The starting design is a 68-residue minibinder that sits against a DUF6970 domain-containing protein from Xanthomonadales, mainly through its first two strands and the start of its second helix.

Target sequence: MKAATIALALLATLATSGAACATKVQATAPWLDQLVARFQAEAVANPPRRILRYRYRGQTVYYVPPSCCDQPGILYDEAGTQVCEPDGGISGRGDGRCTDFHEQRSAESLIWSDSRSR

Starting binder sequence: GNYRYGEYDNLRFFLYDDGKVKVINSDSGEEDPELAKKFKKSLKRFYKKNPGKIVSFQSLVKFFIKEL

Predicted starting complex, target first:
Amino acid sequence: MKAATIALALLATLATSGAACATKVQATAPWLDQLVARFQAEAVANPPRRILRYRYRGQTVYYVPPSCCDQPGILYDEAGTQVCEPDGGISGRGDGRCTDFHEQRSAESLIWSDSRSR
Amino acid sequence: GNYRYGEYDNLRFFLYDDGKVKVINSDSGEEDPELAKKFKKSLKRFYKKNPGKIVSFQSLVKFFIKEL
């Protein structure tokens, strides 16, 4: 989508131009940055850690797969609040609160993956 | 839910409570029934050799991947 050139505009001073109004909404997600920093402070996992975004039950959610046998998978909402553990733990069934996640998830997008060599 | 879930690389593993196994290749979005059959056999071998052992589902996935 590169039609960035609405090119027109001109008038303006202070008419803050360009789709631009939206550009002031710099959507940082500090909770995501903090999560990434935490993973980067840990030894690289096998497989490497990652964070993925999905649509689920009409919402945007962020999924962190379990990295090891006794860790849960975790699903976060857009605000960084843990919604459920959709899998993981000894059973691989998570906490029972999002039992349809892996069947109903859609619109997968990789947000971050640990790129350290391993 | 009605299944245990694990994944490794581009493979998603489902073990349903009725004993069915599904493996999906995330790159293609398609099921891989031959790999599912192999995984089911790997699970049966593991528990035959290790009766009563408590092991996480994700570890069983990793063990299977190493056997390939």
């Amino acid at each position: 989508m590169k039609a960035a050139t609405i090119a027109l505009a001109l008038l303006a001073t202070l008419a803050t131009s360009g789709a631009a109004c939206a550009t002031k909404v710099q959507a940082t997600a500090p909770w995501l940055d903090q999560l990434v920093a935490r993973f980067q402070a840990e030894a690289v996992a096998n497989p490497p850690r990652r964070i993925l975004r999905y649509r689920y039950r009409g919402q945007t959610v962020y999924y962190v797969p379990p990295s090891c046998c006794d860790q849960p998978g975790i699903l976060y909402d857009e605000a960084g609040t843990q919604v459920c553990e959709p899998d993981g733990g000894i059973s691989g069934r998570g906490d029972g609160r999002c039992t349809d996640f892996h069947e109903q998830r859609s619109a997968e997008s990789l947000i971050w993956s640990d790129s350290r060599s391993r | 839910g009605n299944y245990r879930y694990g994944e490794y690389d581009n493979l998603r593993f489902f073990l349903y409570d009725d004993g069915k196994v599904k493996v999906i290749n995330s790159d293609s979005g398609e099921e891989d029934p031959e790999l599912a059959k192999k995984f089911k056999k790997s699970l049966k071998r593991f528990y035959k050799k290790n009766p009563g052992k408590i092991v996480s589902f994700q570890s069983l996935v990793k063990f299977f991947i190493k056997e390939l």

On the binder's first strand, Y3 and Y5 lie against H102 in a short target helix, R4 lies along the target loop from S91 to R93, and E7 pairs with target R50. The second strand brings R12, F14 and Y16 to target H102 and E103. Binder S56 and F57 meet the target loops at C69 and I90.

All structures and binding effects described here are computed predictions, not experimental findings. Each round makes one or two replacements in the template, the best design so far, and is judged against it.

Round 1 makes the replacement Y3->D. This first-strand tyrosine hydrogen-bonds to the backbone of target T99 and H102 and rests against H102 and E103. Set against the template, the variant is predicted to bind far more weakly. It has no reliable placement on the target, plausibly because aspartate lacks the ring's reach and brings a negative charge near target E103.

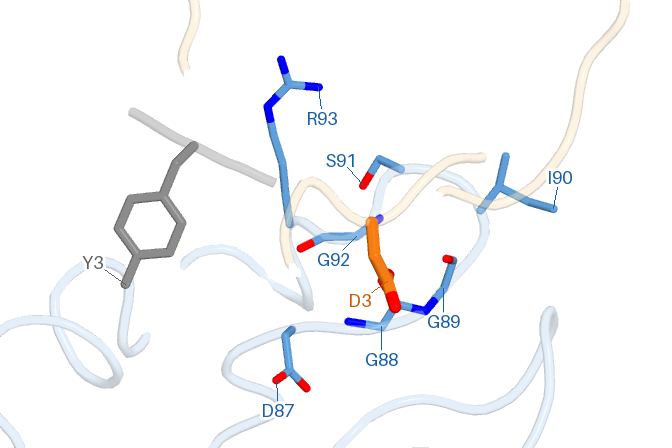
Y3->D laid onto the template's pose near target D87 to R93, with the old side chain gray, the new one orange and target residues blue. Each close-up shows one of several predicted models, with close polar atoms joined by dashes; the discussion ignores those that don't recur across predictions.

Round 2 combines Y5->K and F57->V. Binder Y5 contacts target D87 and H102 and shares a backbone hydrogen bond with G92, while F57, in the second helix, shares one with target I90. Following these replacements, the complex shows greatly impaired predicted binding. No dependable pose emerges, and the loss of either aromatic ring could be responsible.

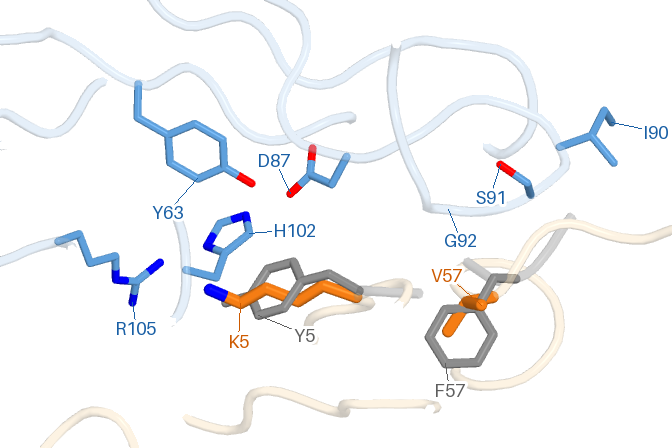
Y5->K and F57->V laid onto the template's pose, with target D87, I90, G92 and H102.

Round 3 tries D9->E, at a binder loop position with no lasting target contact. The replacement is predicted to be about neutral for affinity. Glutamate keeps the charge and likewise finds no partner, so the template stays as it is.

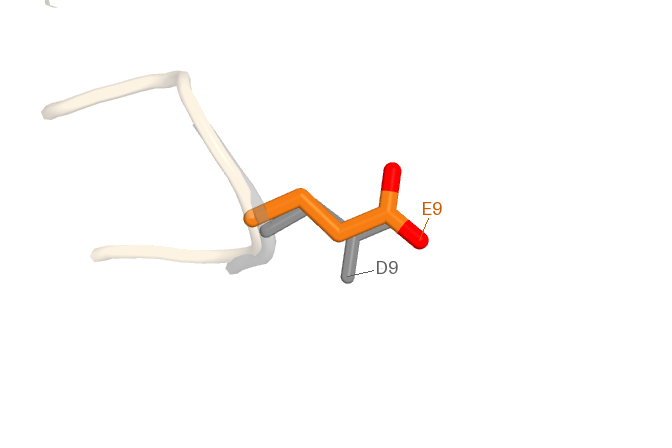
D9->E, with no target residue close enough to be drawn.

Round 4 makes Q58->R in the second helix, where glutamine has no regular contact with the target. The variant's computed binding is essentially indistinguishable from the template's. Arginine hydrogen-bonds to the backbone of target N46 and leans on C68. Elsewhere, binder E7 gains a salt bridge to target R105, and R4 loses contact with target G92. New contacts need not add up to a gain, and the replacement is not kept.

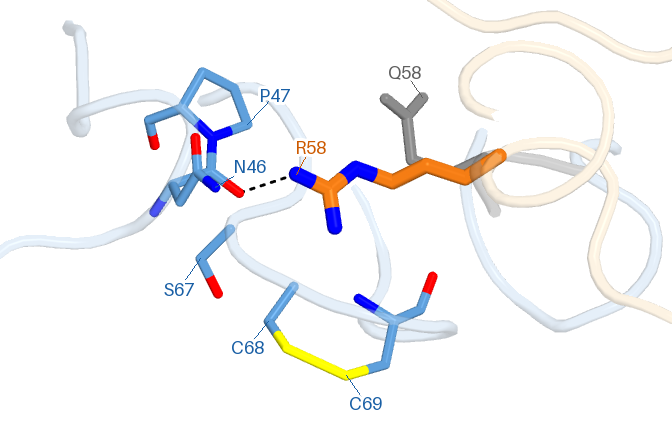
Q58->R with target N46, P47 and C68.

Round 5 pairs E7->M with F57->N. Binder E7 forms a salt bridge with target R50, and F57 bonds to the backbone of target I90. After the replacements, modelled binding is severely impaired and the pose becomes uncertain. Methionine cannot form the ion pair, and asparagine is much smaller and more polar than phenylalanine, so either may contribute.

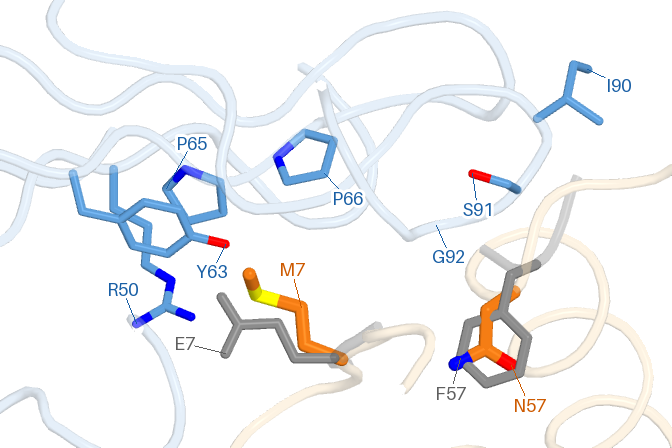
E7->M and F57->N laid onto the template's pose, with target R50, P65 and I90.

Round 6 makes G1->P and I54->V, both in binder loops. G1 only grazes target R93 and T99, as I54 does target I90. Together they are expected to leave affinity about the same. Proline rests on R93 and T99 and makes a backbone hydrogen bond to R93, while valine still just brushes I90. These peripheral changes appear to count for little, and neither is carried forward.

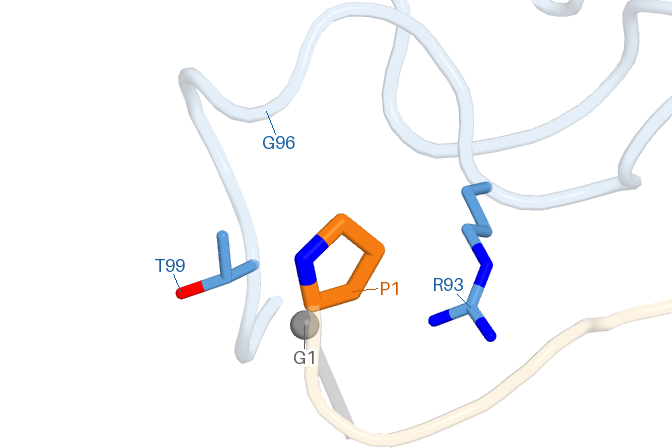
G1->P with target R93, G96 and T99.

Round 7 tests R4->Q. The arginine lies along target S91, G92 and R93, its positive charge close to that of R93. Compared with the template, the variant has inferior predicted binding, and its position on the target is unresolved. Removing a like charge might seem helpful, but arginine's packing along this loop may be worth more than the repulsion costs.

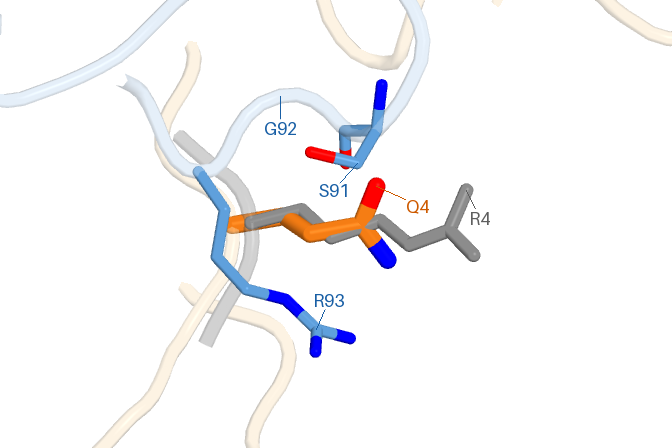
R4->Q with target S91, G92 and R93.

Round 8 makes Y3->H and Y5->H, replacing both tyrosines that lie against target H102. With the two histidines, the complex shows much poorer computed binding and no trustworthy pose. Histidine is aromatic but smaller and more polar, which suggests that a ring alone is not enough at one or both positions.

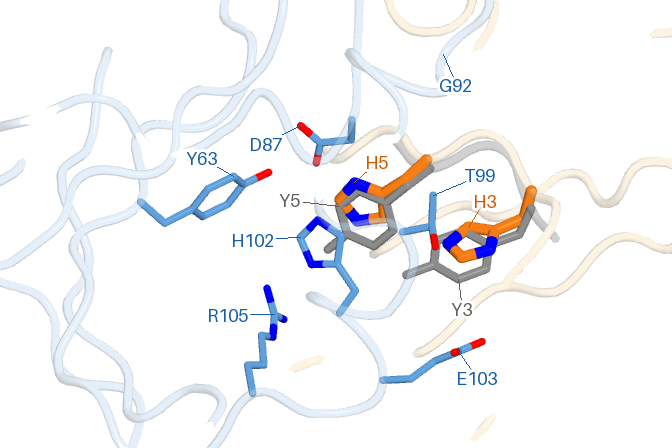
Y3->H and Y5->H with target D87, T99, H102 and E103.

Round 9 combines R4->A, beside the target's S91 to R93 loop, with Y16->K, where the second-strand tyrosine hydrogen-bonds to target E103. The pair is predicted to be roughly affinity-neutral and is not kept. Alanine still touches target G92 and R93, and binder K16 and K22 both form salt bridges with E103. These may offset a loss at position 4, although neither replacement is tested alone.

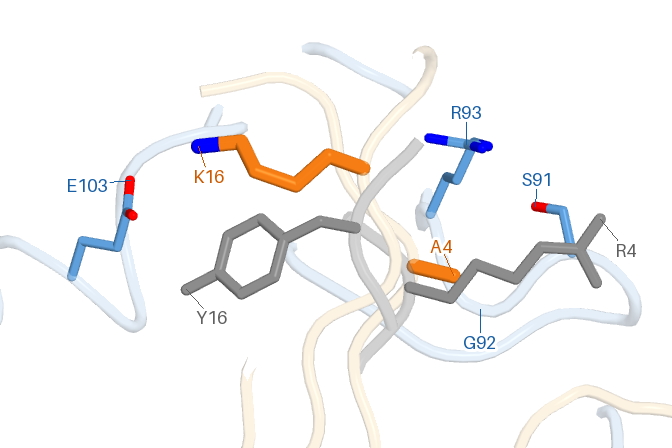
R4->A and Y16->K with target S91, G92, R93 and E103.

Round 10 makes R12->D and F57->Y. On the second strand, R12 hydrogen-bonds to the backbone of target H102 and lies against the like-charged R105; F57 adjoins target I90. The variant's modelled binding is far inferior to the template's. With no settled pose, there is no evidence that aspartate pairs with R105, and the loss cannot be divided between the charge reversal and the added hydroxyl.

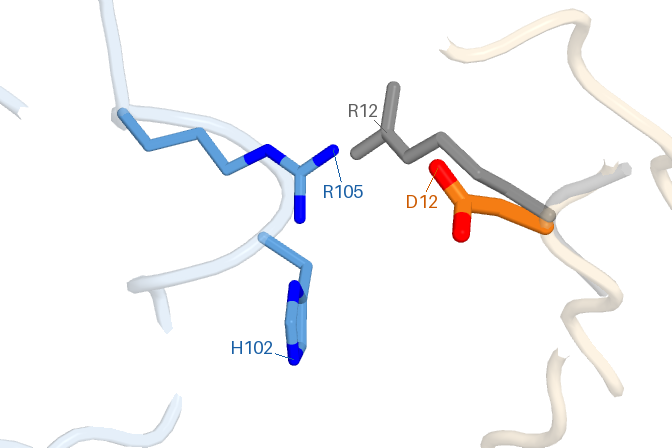
R12->D laid onto the template's pose, with target H102 and R105.

Round 11 joins Y5->R to F57->N, changing the ring against target D87 and H102 and the residue bonded to target I90. Following this pair, predicted binding drops sharply, and the binder cannot be placed reliably. Arginine could in principle pair with D87, but any such attraction seems insufficient to make up for the two rings.

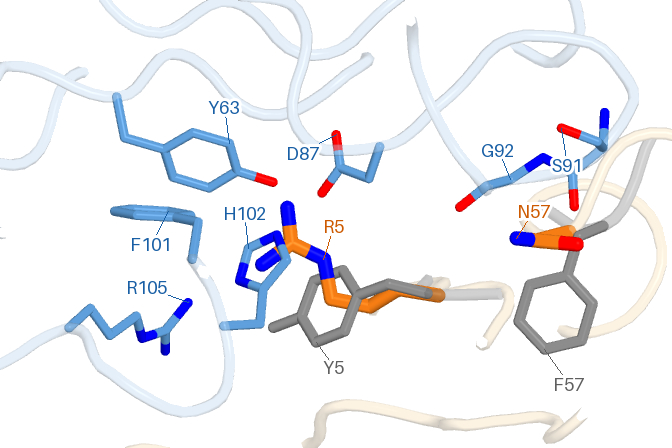
Y5->R and F57->N laid onto the template's pose, with target D87, G92 and H102.

Round 12 makes Y5->N alone, at the tyrosine touching target D87, G92 and H102. This is predicted to reduce affinity greatly, and it leaves no well-defined pose. Asparagine has the same backbone groups to offer G92, so the likely loss is the ring, whose packing may hold the strand in place.

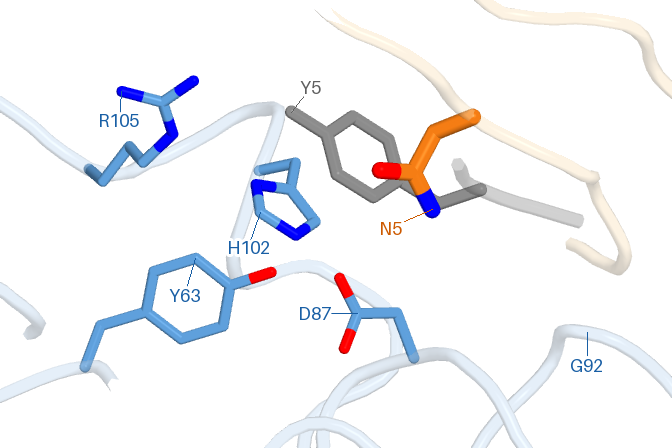
Y5->N with target Y63, D87, G92 and H102.

Round 13 makes G6->A, at a first-strand position without a persistent target contact. Set against the template, the variant has superior predicted binding and becomes the new template. Alanine makes no lasting contact either. However, binder E7 gains a salt bridge to target R105 and Q58 a hydrogen bond to the backbone of target C69, while R4 loses contact with target G92. Alanine is less flexible than glycine and may steady the strand that carries Y3, Y5 and E7.

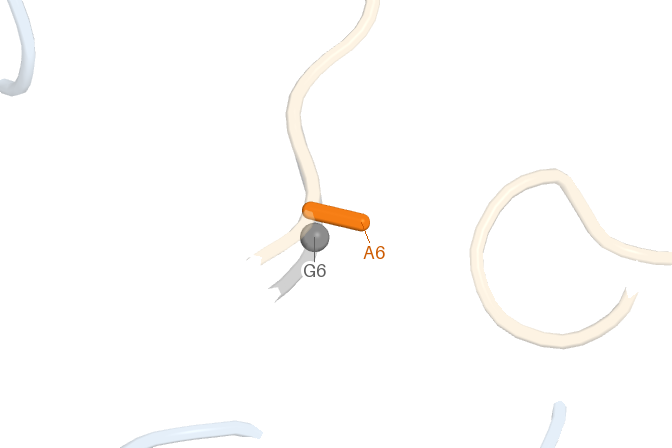
G6->A, with no target residue near enough to be shown.

Round 14 makes S56->M and F57->L. Binder S56, in a loop, hydrogen-bonds to the backbone of target C69 and touches C69 and I90, beside the backbone bond from F57 to I90. After these replacements, the complex shows greatly impaired computed binding. Leucine keeps its backbone bond, and methionine touches target C69, D70 and I90. But the hydrogen bonds to C69 from binder positions 56 and 58 disappear, as does the contact of I54 with I90. The loss of the small polar residue, the ring or both could explain the result.

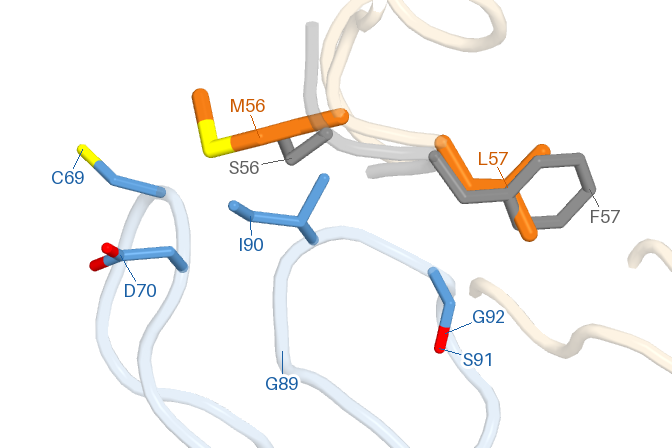
S56->M and F57->L with target C69, D70 and I90.

Round 15 combines F14->W and Q58->R. On the second strand, F14 rests against target H102, while Q58 bonds to the backbone of target C69. The pair is predicted to enhance affinity greatly, and both join A6 in the template. Tryptophan stays against H102 and adds a hydrogen bond to its backbone; arginine gives up C69 and lies against target P66.

Elsewhere, binder G1 gains a backbone bond with target T99, and R4 and E7 come against target G92 and P65, respectively. The hydrogen bonds from R4 to target S91 and from R12 to H102 are lost, along with the salt bridge from E7 to target R105. Since Q58->R alone is neutral in round 4, tryptophan, with its broad ring and hydrogen-bond donor, is the likelier source of the gain. That comparison uses a different template, however, so arginine may contribute.

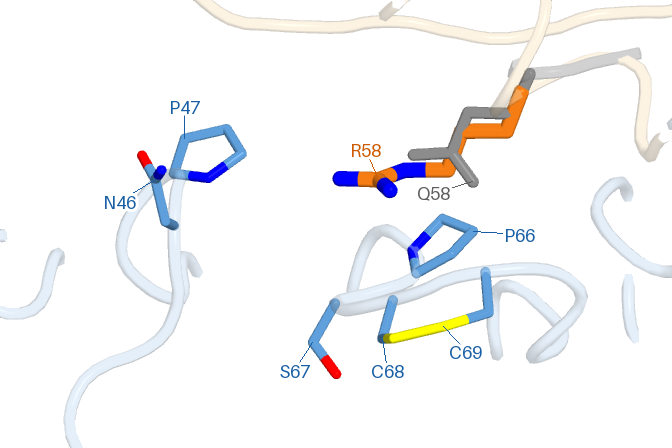
Q58->R with target N46, P66 and C69.

Round 16 tries Y5->H in this template, replacing the ring that lies on target D87 and H102. The variant's expected binding falls far below the template's, with no dependable pose. As with asparagine, a smaller and more polar side chain seems unable to reproduce tyrosine's fit.

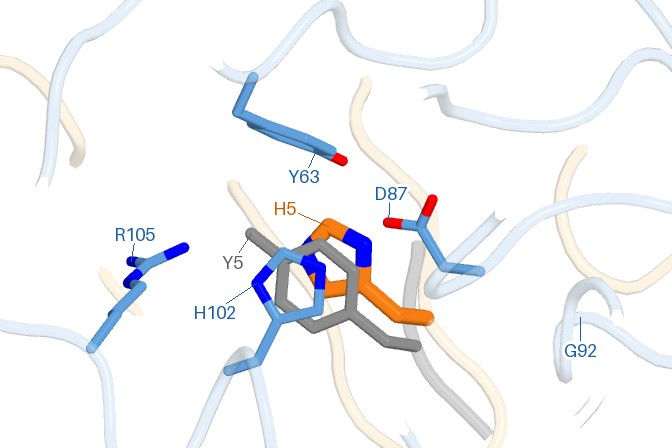
Y5->H with target D87, G92, H102 and R105.

Round 17 makes F57->Q alone, at the residue whose backbone bonds to target I90. Following the replacement, modelled binding is severely impaired. Glutamine keeps no steady hold on the target, and binder Y16 no longer rests against target E103. Although the original contact is through the backbone, the phenyl ring probably helps position that backbone.

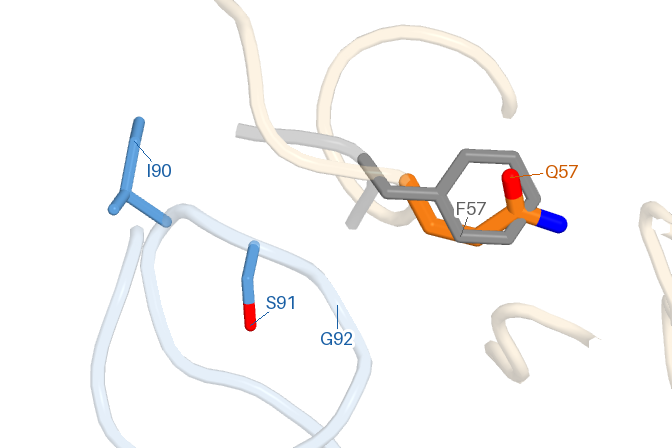
F57->Q with target I90, S91 and G92.

Round 18 makes R4->E, reversing the charge that lies along target S91, G92 and R93. The replacement is predicted to be strongly affinity-reducing. Glutamate touches the same residues and forms a salt bridge with R93, so the local contacts do not explain the loss. Farther away, binder E7 leaves target P65 and W14 loses its hydrogen bond to target H102, suggesting that the new pairing comes with a poorer overall fit.

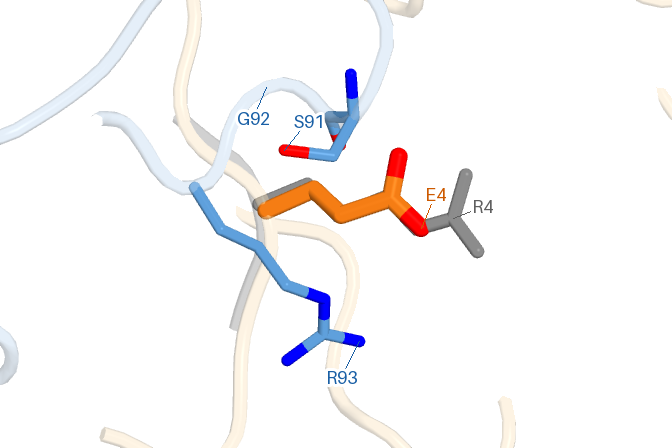
R4->E with target S91, G92 and R93.

Round 19 makes R12->H. In this template, R12 forms a salt bridge with target E108 while lying near the positive R50 and R105. Compared with the template, the variant is predicted to bind far less well. Histidine only brushes R105, and binder W14 again loses its hydrogen bond to target H102. Arginine's length and charge probably serve to reach E108 and may help seat the second strand.

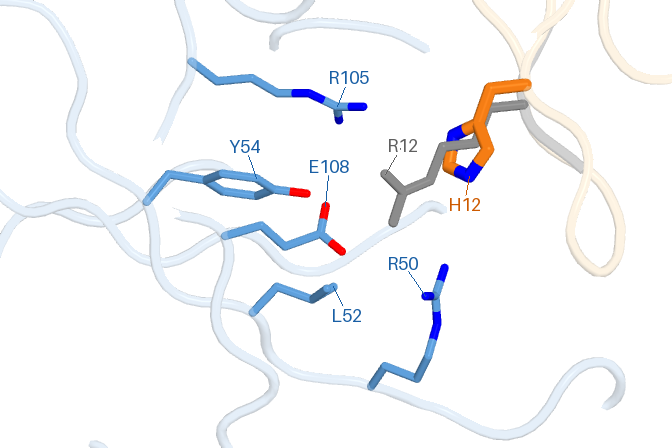
R12->H with target R50, R105 and E108.

The best design is the one from round 15, which carries G6->A, F14->W and Q58->R. It is predicted to bind far better than the starting design, and its interface is modelled with confidence.

Final binder sequence: GNYRYAEYDNLRFWLYDDGKVKVINSDSGEEDPELAKKFKKSLKRFYKKNPGKIVSFRSLVKFFIKEL

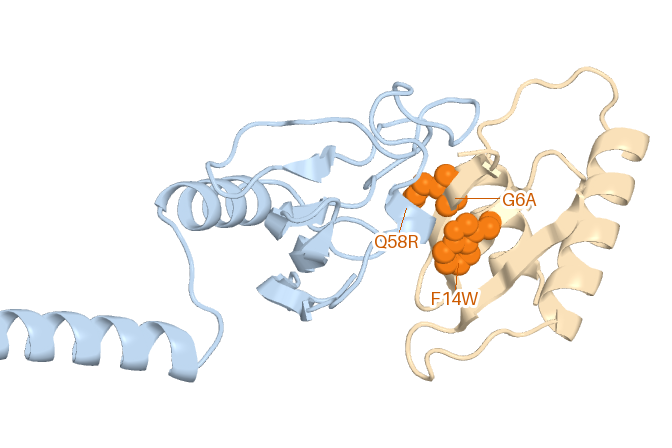
The whole final complex, with the target pale blue, the binder pale orange and the side chains that differ from the start as orange spheres.

For this target, the predictions favor large aromatic side chains gathered around target H102: tyrosine at binder positions 3 and 5, and probably tryptophan at 14, where it can both pack and donate a hydrogen bond. They also favor phenylalanine at 57 beside target I90, and alanine over glycine at 6, apparently to steady the first strand. Arginine is preferred at binder positions 4 and 12 despite the positive target residues nearby. Glutamate at 7, paired with target R50, and serine at 56, bonded to target C69, are reasonable to retain, although each is replaced only together with F57. Arginine at 58 is compatible with the interface, and binder positions 1, 9, 16 and 54 appear to tolerate the replacements tried.

The predictions argue against putting smaller polar or charged residues in place of binder Y3, Y5 or F57, against shortening R12, and against reversing the charge of R4 merely to gain a salt bridge. They favor designs that preserve the aromatic packing around target H102 together with the backbone hydrogen bonds to target I90 and G92.